Editing a nanobody against a bacterial glutaredoxin domain-containing protein

Target sequence: MTQPKQYIIYSTPTCGYCRLLKDWLTEQGVAFENVDVAMDPKRGQEMIQKTGQMGVPVSLITLADNREEIILGFDQRRIAALLGLPR

Starting nanobody: EVQLVESGGGLVRAGGSLRLSCAASLRSSSDRILIMGWFRQDPGKEREFVAAIFWSEGITSYPDSVKGRFTISKDNARNAVYLQMNNLKPEDTAVYYCAVSIFPSRGPLDELYWGQGTQVTVSS

Predicted structure:
Amino acid sequence: MTQPKQYIIYSTPTCGYCRLLKDWLTEQGVAFENVDVAMDPKRGQEMIQKTGQMGVPVSLITLADNREEIILGFDQRRIAALLGLPR
Amino acid sequence: EVQLVESGGGLVRAGGSLRLSCAASLRSSSDRILIMGWFRQDPGKEREFVAAIFWSEGITSYPDSVKGRFTISKDNARNAVYLQMNNLKPEDTAVYYCAVSIFPSRGPLDELYWGQGTQVTVSS
């Protein structure tokens, strides 16, 4: 596993794919910051400014080499490839 | 079903203005709009974010390419947003799509819904 410098998940409490993503990352031992964009519109603005996305979940991942990767939805295969996780 | 009805597109000369409108019809009284906004797409390209407004606090967001020229506003009673586009340039030519994000989410998928789009053409 390649540990990211930062992993931010933009989500809402009622989002099903957001729960699945967070559950899977927890199972893999990946630390992340959860941002509830319904309760924190300022962080929701941050999501849109940085990613151009209005839908959740959105992962904003800062890799060890400082590359930022933006992943829309629960794209398990792509996240696993970026972090060197098993499927 | 959530439906979005867009209007206001058309042909305008460079330097001109247009105002787009979009109204959302929600599935039920328990659905609430989280974010409503506009994207645009040229043929053969990806959709590009244009403007968004957070429904509860009215916080807006724009990319640098339109900041200062485009203004999004809302009408809570009509579940509608408007995009005032001023000082239009030929590069603003695109199909403009309204989008709405609904809270609370009711499924395993993203709760982002799209309109059918309205053409904006800016001539030199």

The target site combined a helical face (Pro41, Gly44, Gln45, Ile48, Gln49) with loops bearing Thr12, Thr14, Cys15, Val37, Ala38 and Met54. The nanobody's CDR2 lay along the helix, CDR3 reached Thr14, and CDR1, CDR3 and framework residues met around Met54. Numbering is sequential along each chain, not by an antibody scheme.

All structures and outcomes were computed, so the effects on binding are predictions that no experiment has checked. Each variant carried nanobody edits made to the parent, the best design up to that point.

1. L34I, S61H, P104R and D110N together scored below the parent. The variant could not be placed reliably. In the parent, Ser61 hydrogen-bonded to target Gln49, and Leu34 and Pro104 touched target loops, so several disruptions were possible.

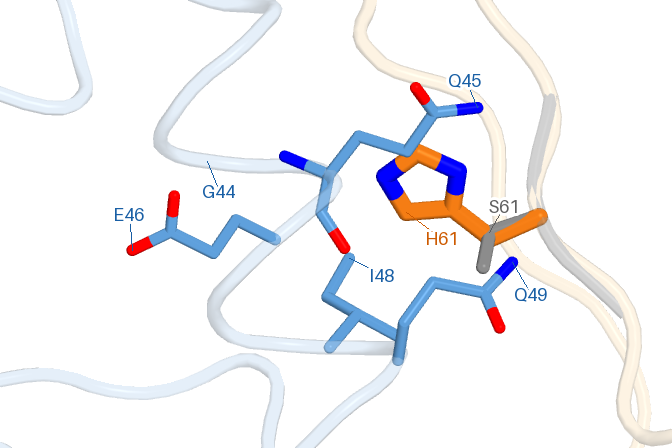
S61H on the parent's pose near Gln45, Ile48 and Gln49, with old side chains gray, new ones orange and target residues blue. Throughout, dashed lines are the polar contacts of just the one model drawn; the text follows the consensus of the predictions, so the two can differ.

2. F103V with S105R scored about level with the parent, which was retained. In CDR3, the smaller Val103 only grazed target Thr12, Thr14 and Ala38, and position 105 lost its backbone hydrogen bond to Thr14. Leu109 gained contact with target Gly16, perhaps compensating.

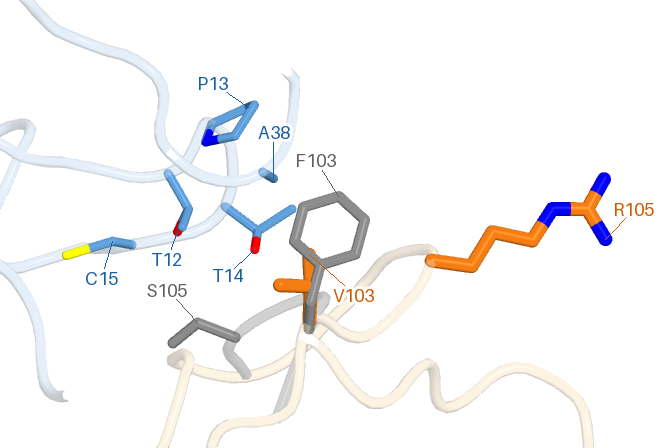
F103V and S105R near target Thr12, Thr14 and Ala38.

3. V100T plus G107R left the score essentially unchanged, and neither was kept. Both CDR3 positions were peripheral: 100 brushed target Met54 before and after, while 107 found no stable partner.

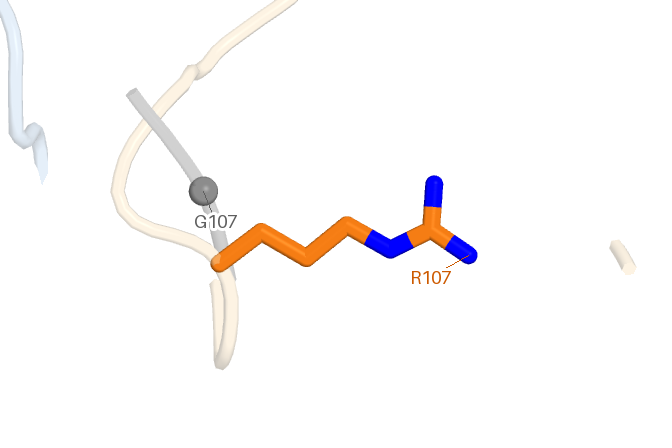
G107R, with no target residue close enough to draw.

4. G37R with D110N scored far below the parent. No dependable pose emerged. Gly37 had sat just against target Met54, where a long, charged arginine may not fit, although Asn110 could also have contributed.

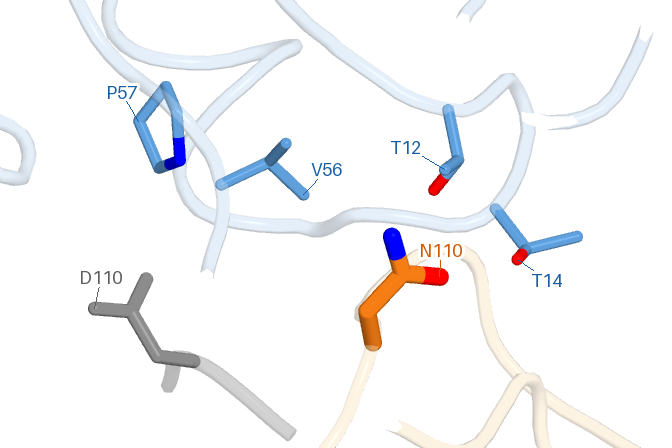
D110N on the parent's pose near target Thr12, Thr14 and Val56.

5. The single edit F54Y scored below the parent. Phe54 in CDR2 had rested on target Pro41, Gly44, Gln45 and Ile48; with tyrosine, the pose became uncertain. The added hydroxyl probably suited this close, largely nonpolar contact poorly.

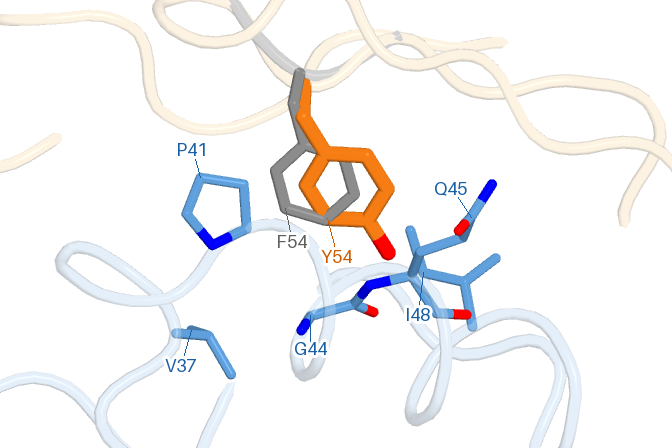
F54Y on the parent's pose near target Pro41, Gly44 and Ile48.

6. Combining F54S, A99V, S105N and P108W gave a score far below the parent's. The complex was unresolved. Serine removed most of the nonpolar surface at 54, a plausible cause, but residues touching target Met54, Thr14 and Tyr17 changed too.

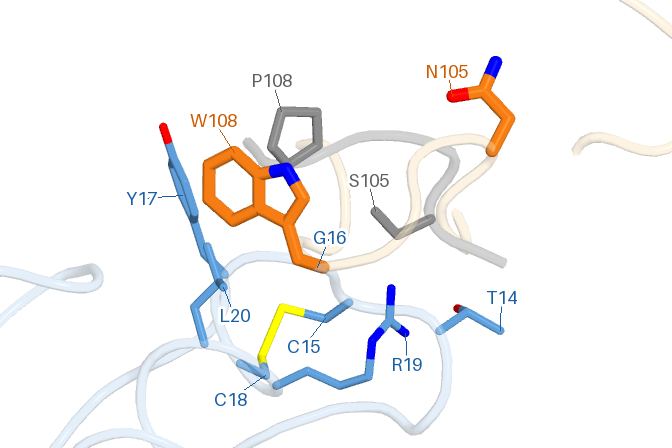
P108W and S105N on the parent's pose near target Thr14, Cys15 and Tyr17.

7. F54I scored above the parent and replaced it. Isoleucine kept the contacts with target Pro41, Gly44, Gln45 and Ile48, and nearby nanobody Ala52 now packed against Ile48. A more compact hydrophobic side chain apparently let CDR2 settle against the helix.

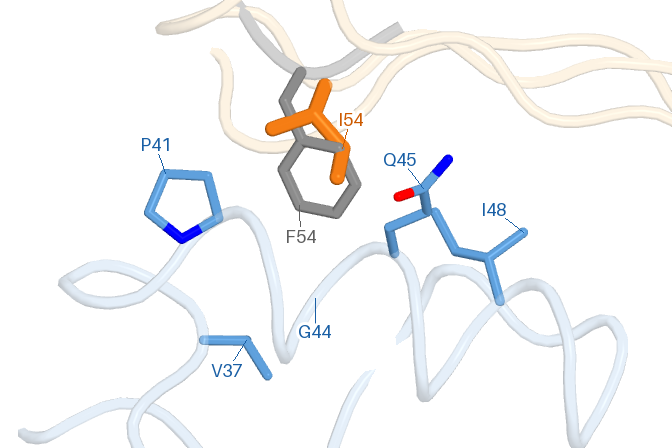
F54I near target Pro41, Gly44, Gln45 and Ile48.

8. T60H with S105F scored below the new parent. Both positions kept their backbone hydrogen bonds, to target Gln45 and Thr14 respectively. Nanobody Pro108 left target Tyr17, but that also happened in neutral variants, so the contacts offered no clear explanation.

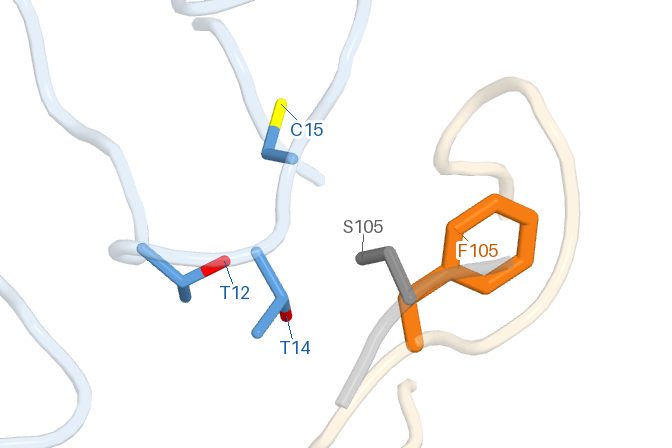
S105F near target Thr12, Thr14 and Cys15.

9. The pair A52G and S101I also scored below the parent. Ile101 gained packing against target Met54, but glycine gave up Ala52's contacts with Ile48 and Met54, and nanobody Ile54 lost Ile48 too. Removing that methyl group may have cost more than Ile101 supplied.

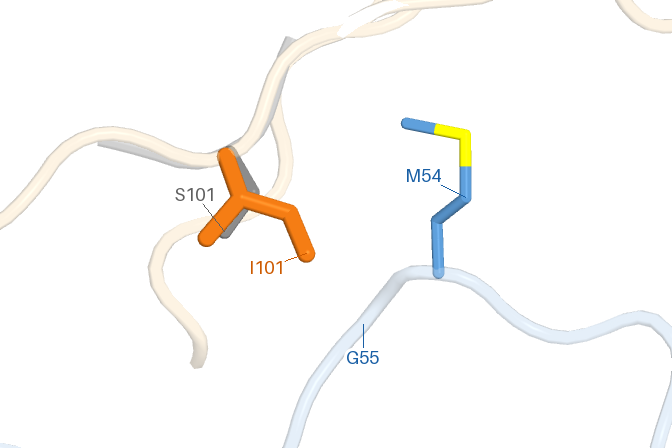
S101I near target Met54 and Gly55.

10. On its own, I35W scored far below the parent. Ile35 in CDR1 had nestled against target Ile48 and Met54, and tryptophan left no credible pose. Its broad, rigid ring was probably too large for that space.

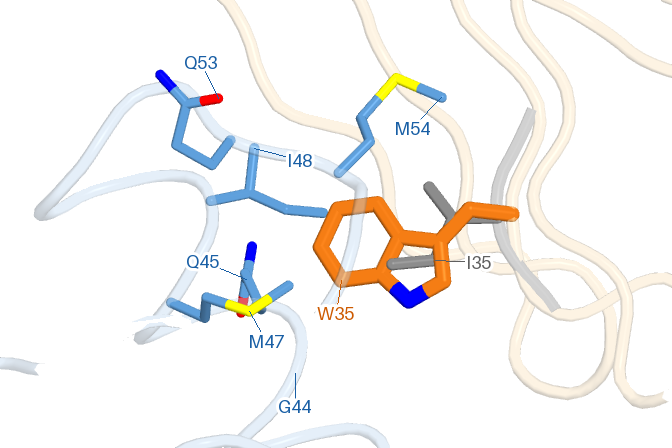
I35W on the parent's pose near target Met47, Ile48 and Met54.

11. S105H roughly tied with the parent and was not adopted. The hydrogen bond to target Thr14 survived, as a backbone bond can when the side chain changes. Contacts with target Val37 and Tyr17 slipped elsewhere at little apparent cost.

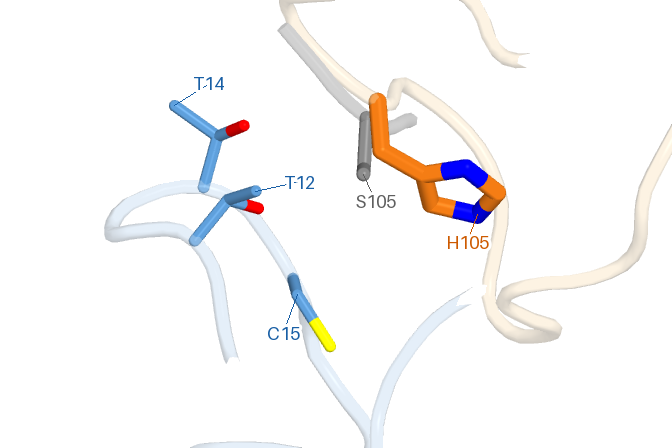
S105H near target Thr12, Thr14 and Cys15.

12. With A52K and I54F, the variant scored far below the parent. Its placement was unreliable. Phe54 had been accommodated in the starting design, making lysine the likelier cause: it put length and charge where alanine had fitted against target Ile48 and Met54.

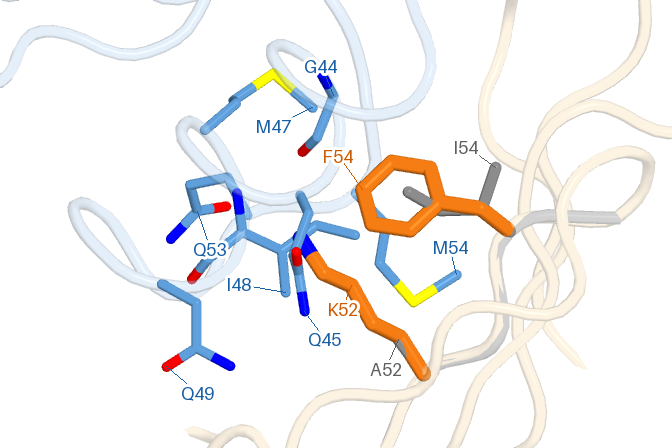
I54F and A52K on the parent's pose near target Gln45, Ile48 and Met54.

13. A52T, E57M, S105Y and D110R together scored far below the parent. No trustworthy pose remained. Branched, polar threonine may have crowded Ala52's place beside target Ile48 and Met54, but the other edits, near Pro41, Thr14 and Val56, could not be excluded.

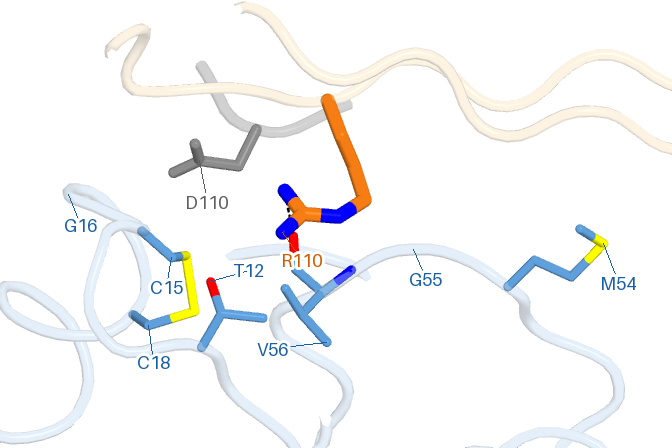
D110R near target Thr12, Cys15 and Val56.

14. The set L34I, I54D, D110N and L112Y scored far below the parent. Again the pose was indeterminate. Aspartate put charge where Ile54 had covered the target helix, and tyrosine added a hydroxyl where Leu112 had touched target Met54. Both were plausible liabilities, though neither was isolated.

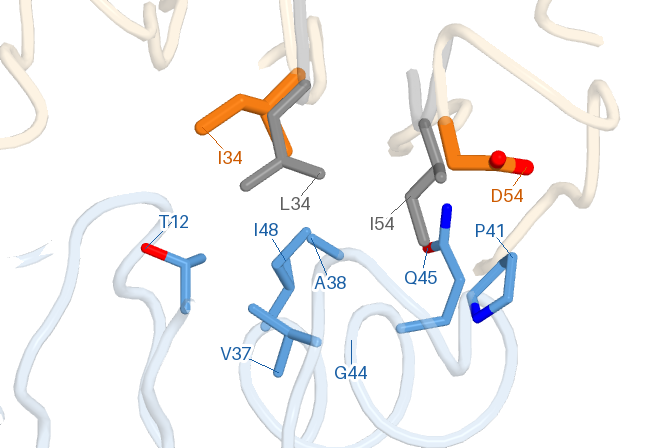
I54D and L34I near target Val37, Ala38, Pro41 and Ile48.

15. S105A with L109P scored on a par with the parent, which stayed. Ala105 kept the backbone bond to target Thr14 and added contact with Cys15, while Pro109 traded leucine's packing on Tyr17 for glancing contacts. Packing against Tyr17 seemed dispensable.

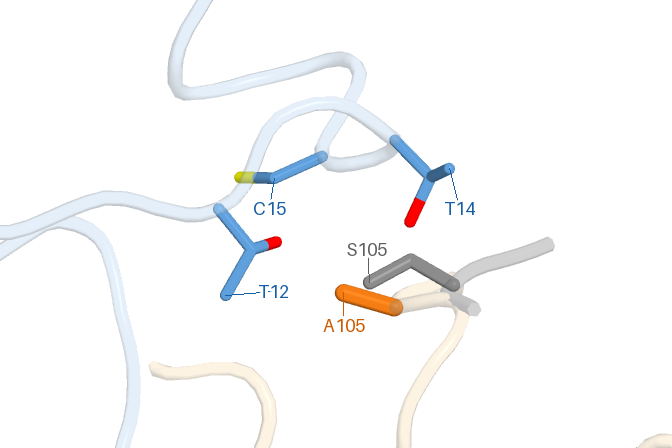
S105A near target Thr12, Thr14 and Cys15.

16. P104G with L109D scored above the parent, and both were carried forward. The backbone hydrogen bond to target Thr14 moved from Ser105 to Gly104, and Ser101 gained a bond to the backbone of target Met54. Asp109 only skimmed Tyr17. Exchanging rigid proline for flexible glycine may have let CDR3 reseat, though the edits were not separated.

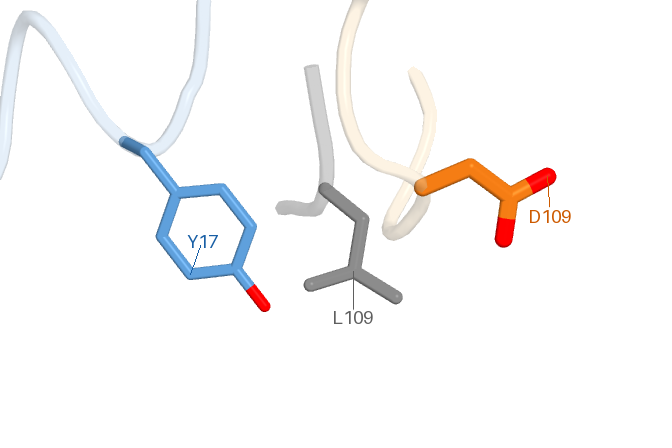
L109D near target Tyr17.

17. S101F, F103V, P108A and L112F scored above that parent and were all kept. Phe101 exchanged serine's hydrogen bond for packing on target Thr12, Gly55 and Val56, while Phe112 preserved leucine's contacts with Met54 and Gly55. Val103 and Ala108 merely brushed Thr14. Nanobody Asp110 replaced Gly104 as Thr14's partner, bonding backbone to backbone, and Tyr62 gained a backbone bond to target Gln49. The gain belonged to the group, perhaps through a repacked CDR3.

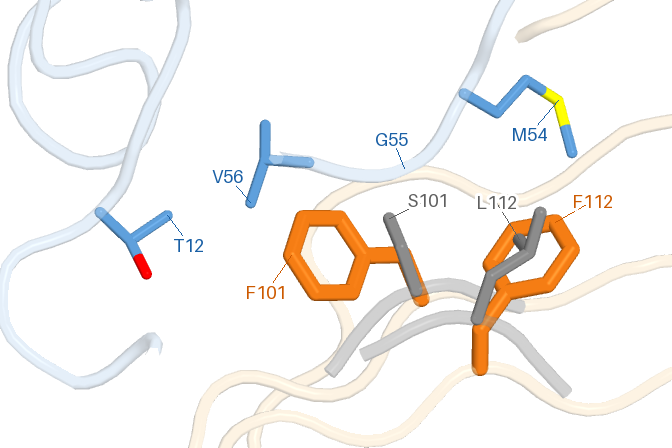
S101F and L112F near target Thr12, Met54, Gly55 and Val56.

18. S56R with S105R scored above the parent and became the new one. Ser56 had only grazed target Pro41, Ser105 had already disengaged, and neither arginine made a lasting contact. Direct contacts therefore did not explain the gain.

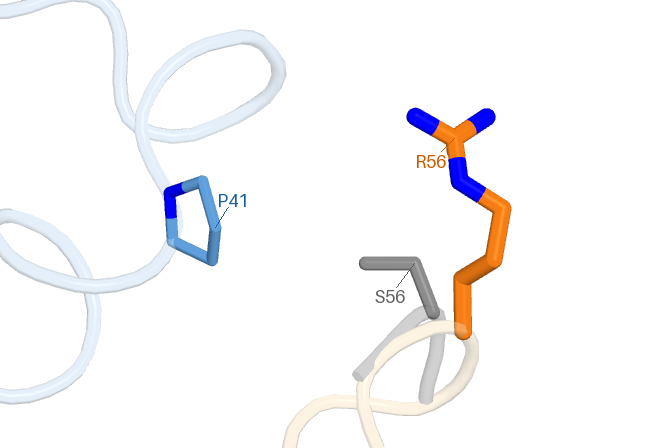
S56R near target Pro41.

Variant 18 was the best overall and scored far above the starting design, with a confidently predicted interface. It carried F54I, S56R, S101F, F103V, P104G, S105R, P108A, L109D and L112F.

Final nanobody: EVQLVESGGGLVRAGGSLRLSCAASLRSSSDRILIMGWFRQDPGKEREFVAAIIWREGITSYPDSVKGRFTISKDNARNAVYLQMNNLKPEDTAVYYCAVFIVGRRGADDEFYWGQGTQVTVSS

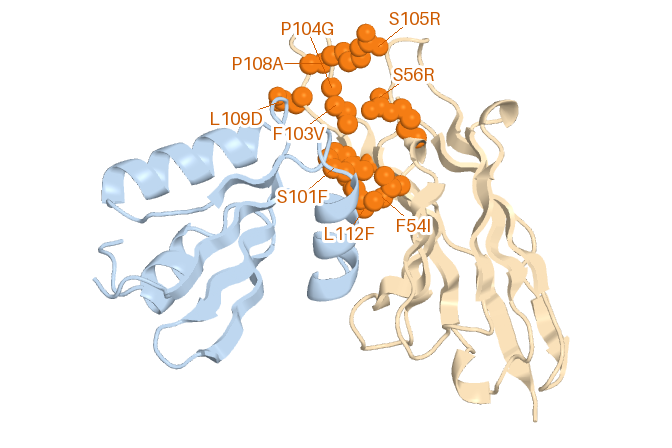
The final complex, with the target pale blue, the nanobody pale orange and side chains differing from the start as orange spheres.

The predictions favored a closely fitted nonpolar surface around target Ile48 and Met54, supplied by nanobody Ile35, Phe39, Phe49, Ala52, Ala99 and Phe112. Position 35 preferred isoleucine to bulky tryptophan, and every variant that replaced Ala52 fared worse, though always alongside other edits. Against the target helix, position 54 did best with a compact hydrophobe: isoleucine beat phenylalanine, which beat tyrosine.

Around that core, the favored design used Phe101 to cover target Thr12, Gly55 and Val56, and Leu34 to touch Val37 and Ala38. Hydrogen bonds ran from the Thr60 backbone to target Gln45, from Ser61 to Gln49, and from Asp110 to Thr12 and Thr14, which suggests keeping short polar side chains at 61 and 110. Position 105 tolerated varied residues, and arginine was accepted away from steady contact. The predictions argued against extra bulk at 35 and, less directly, against charge at 37, 52 or 54.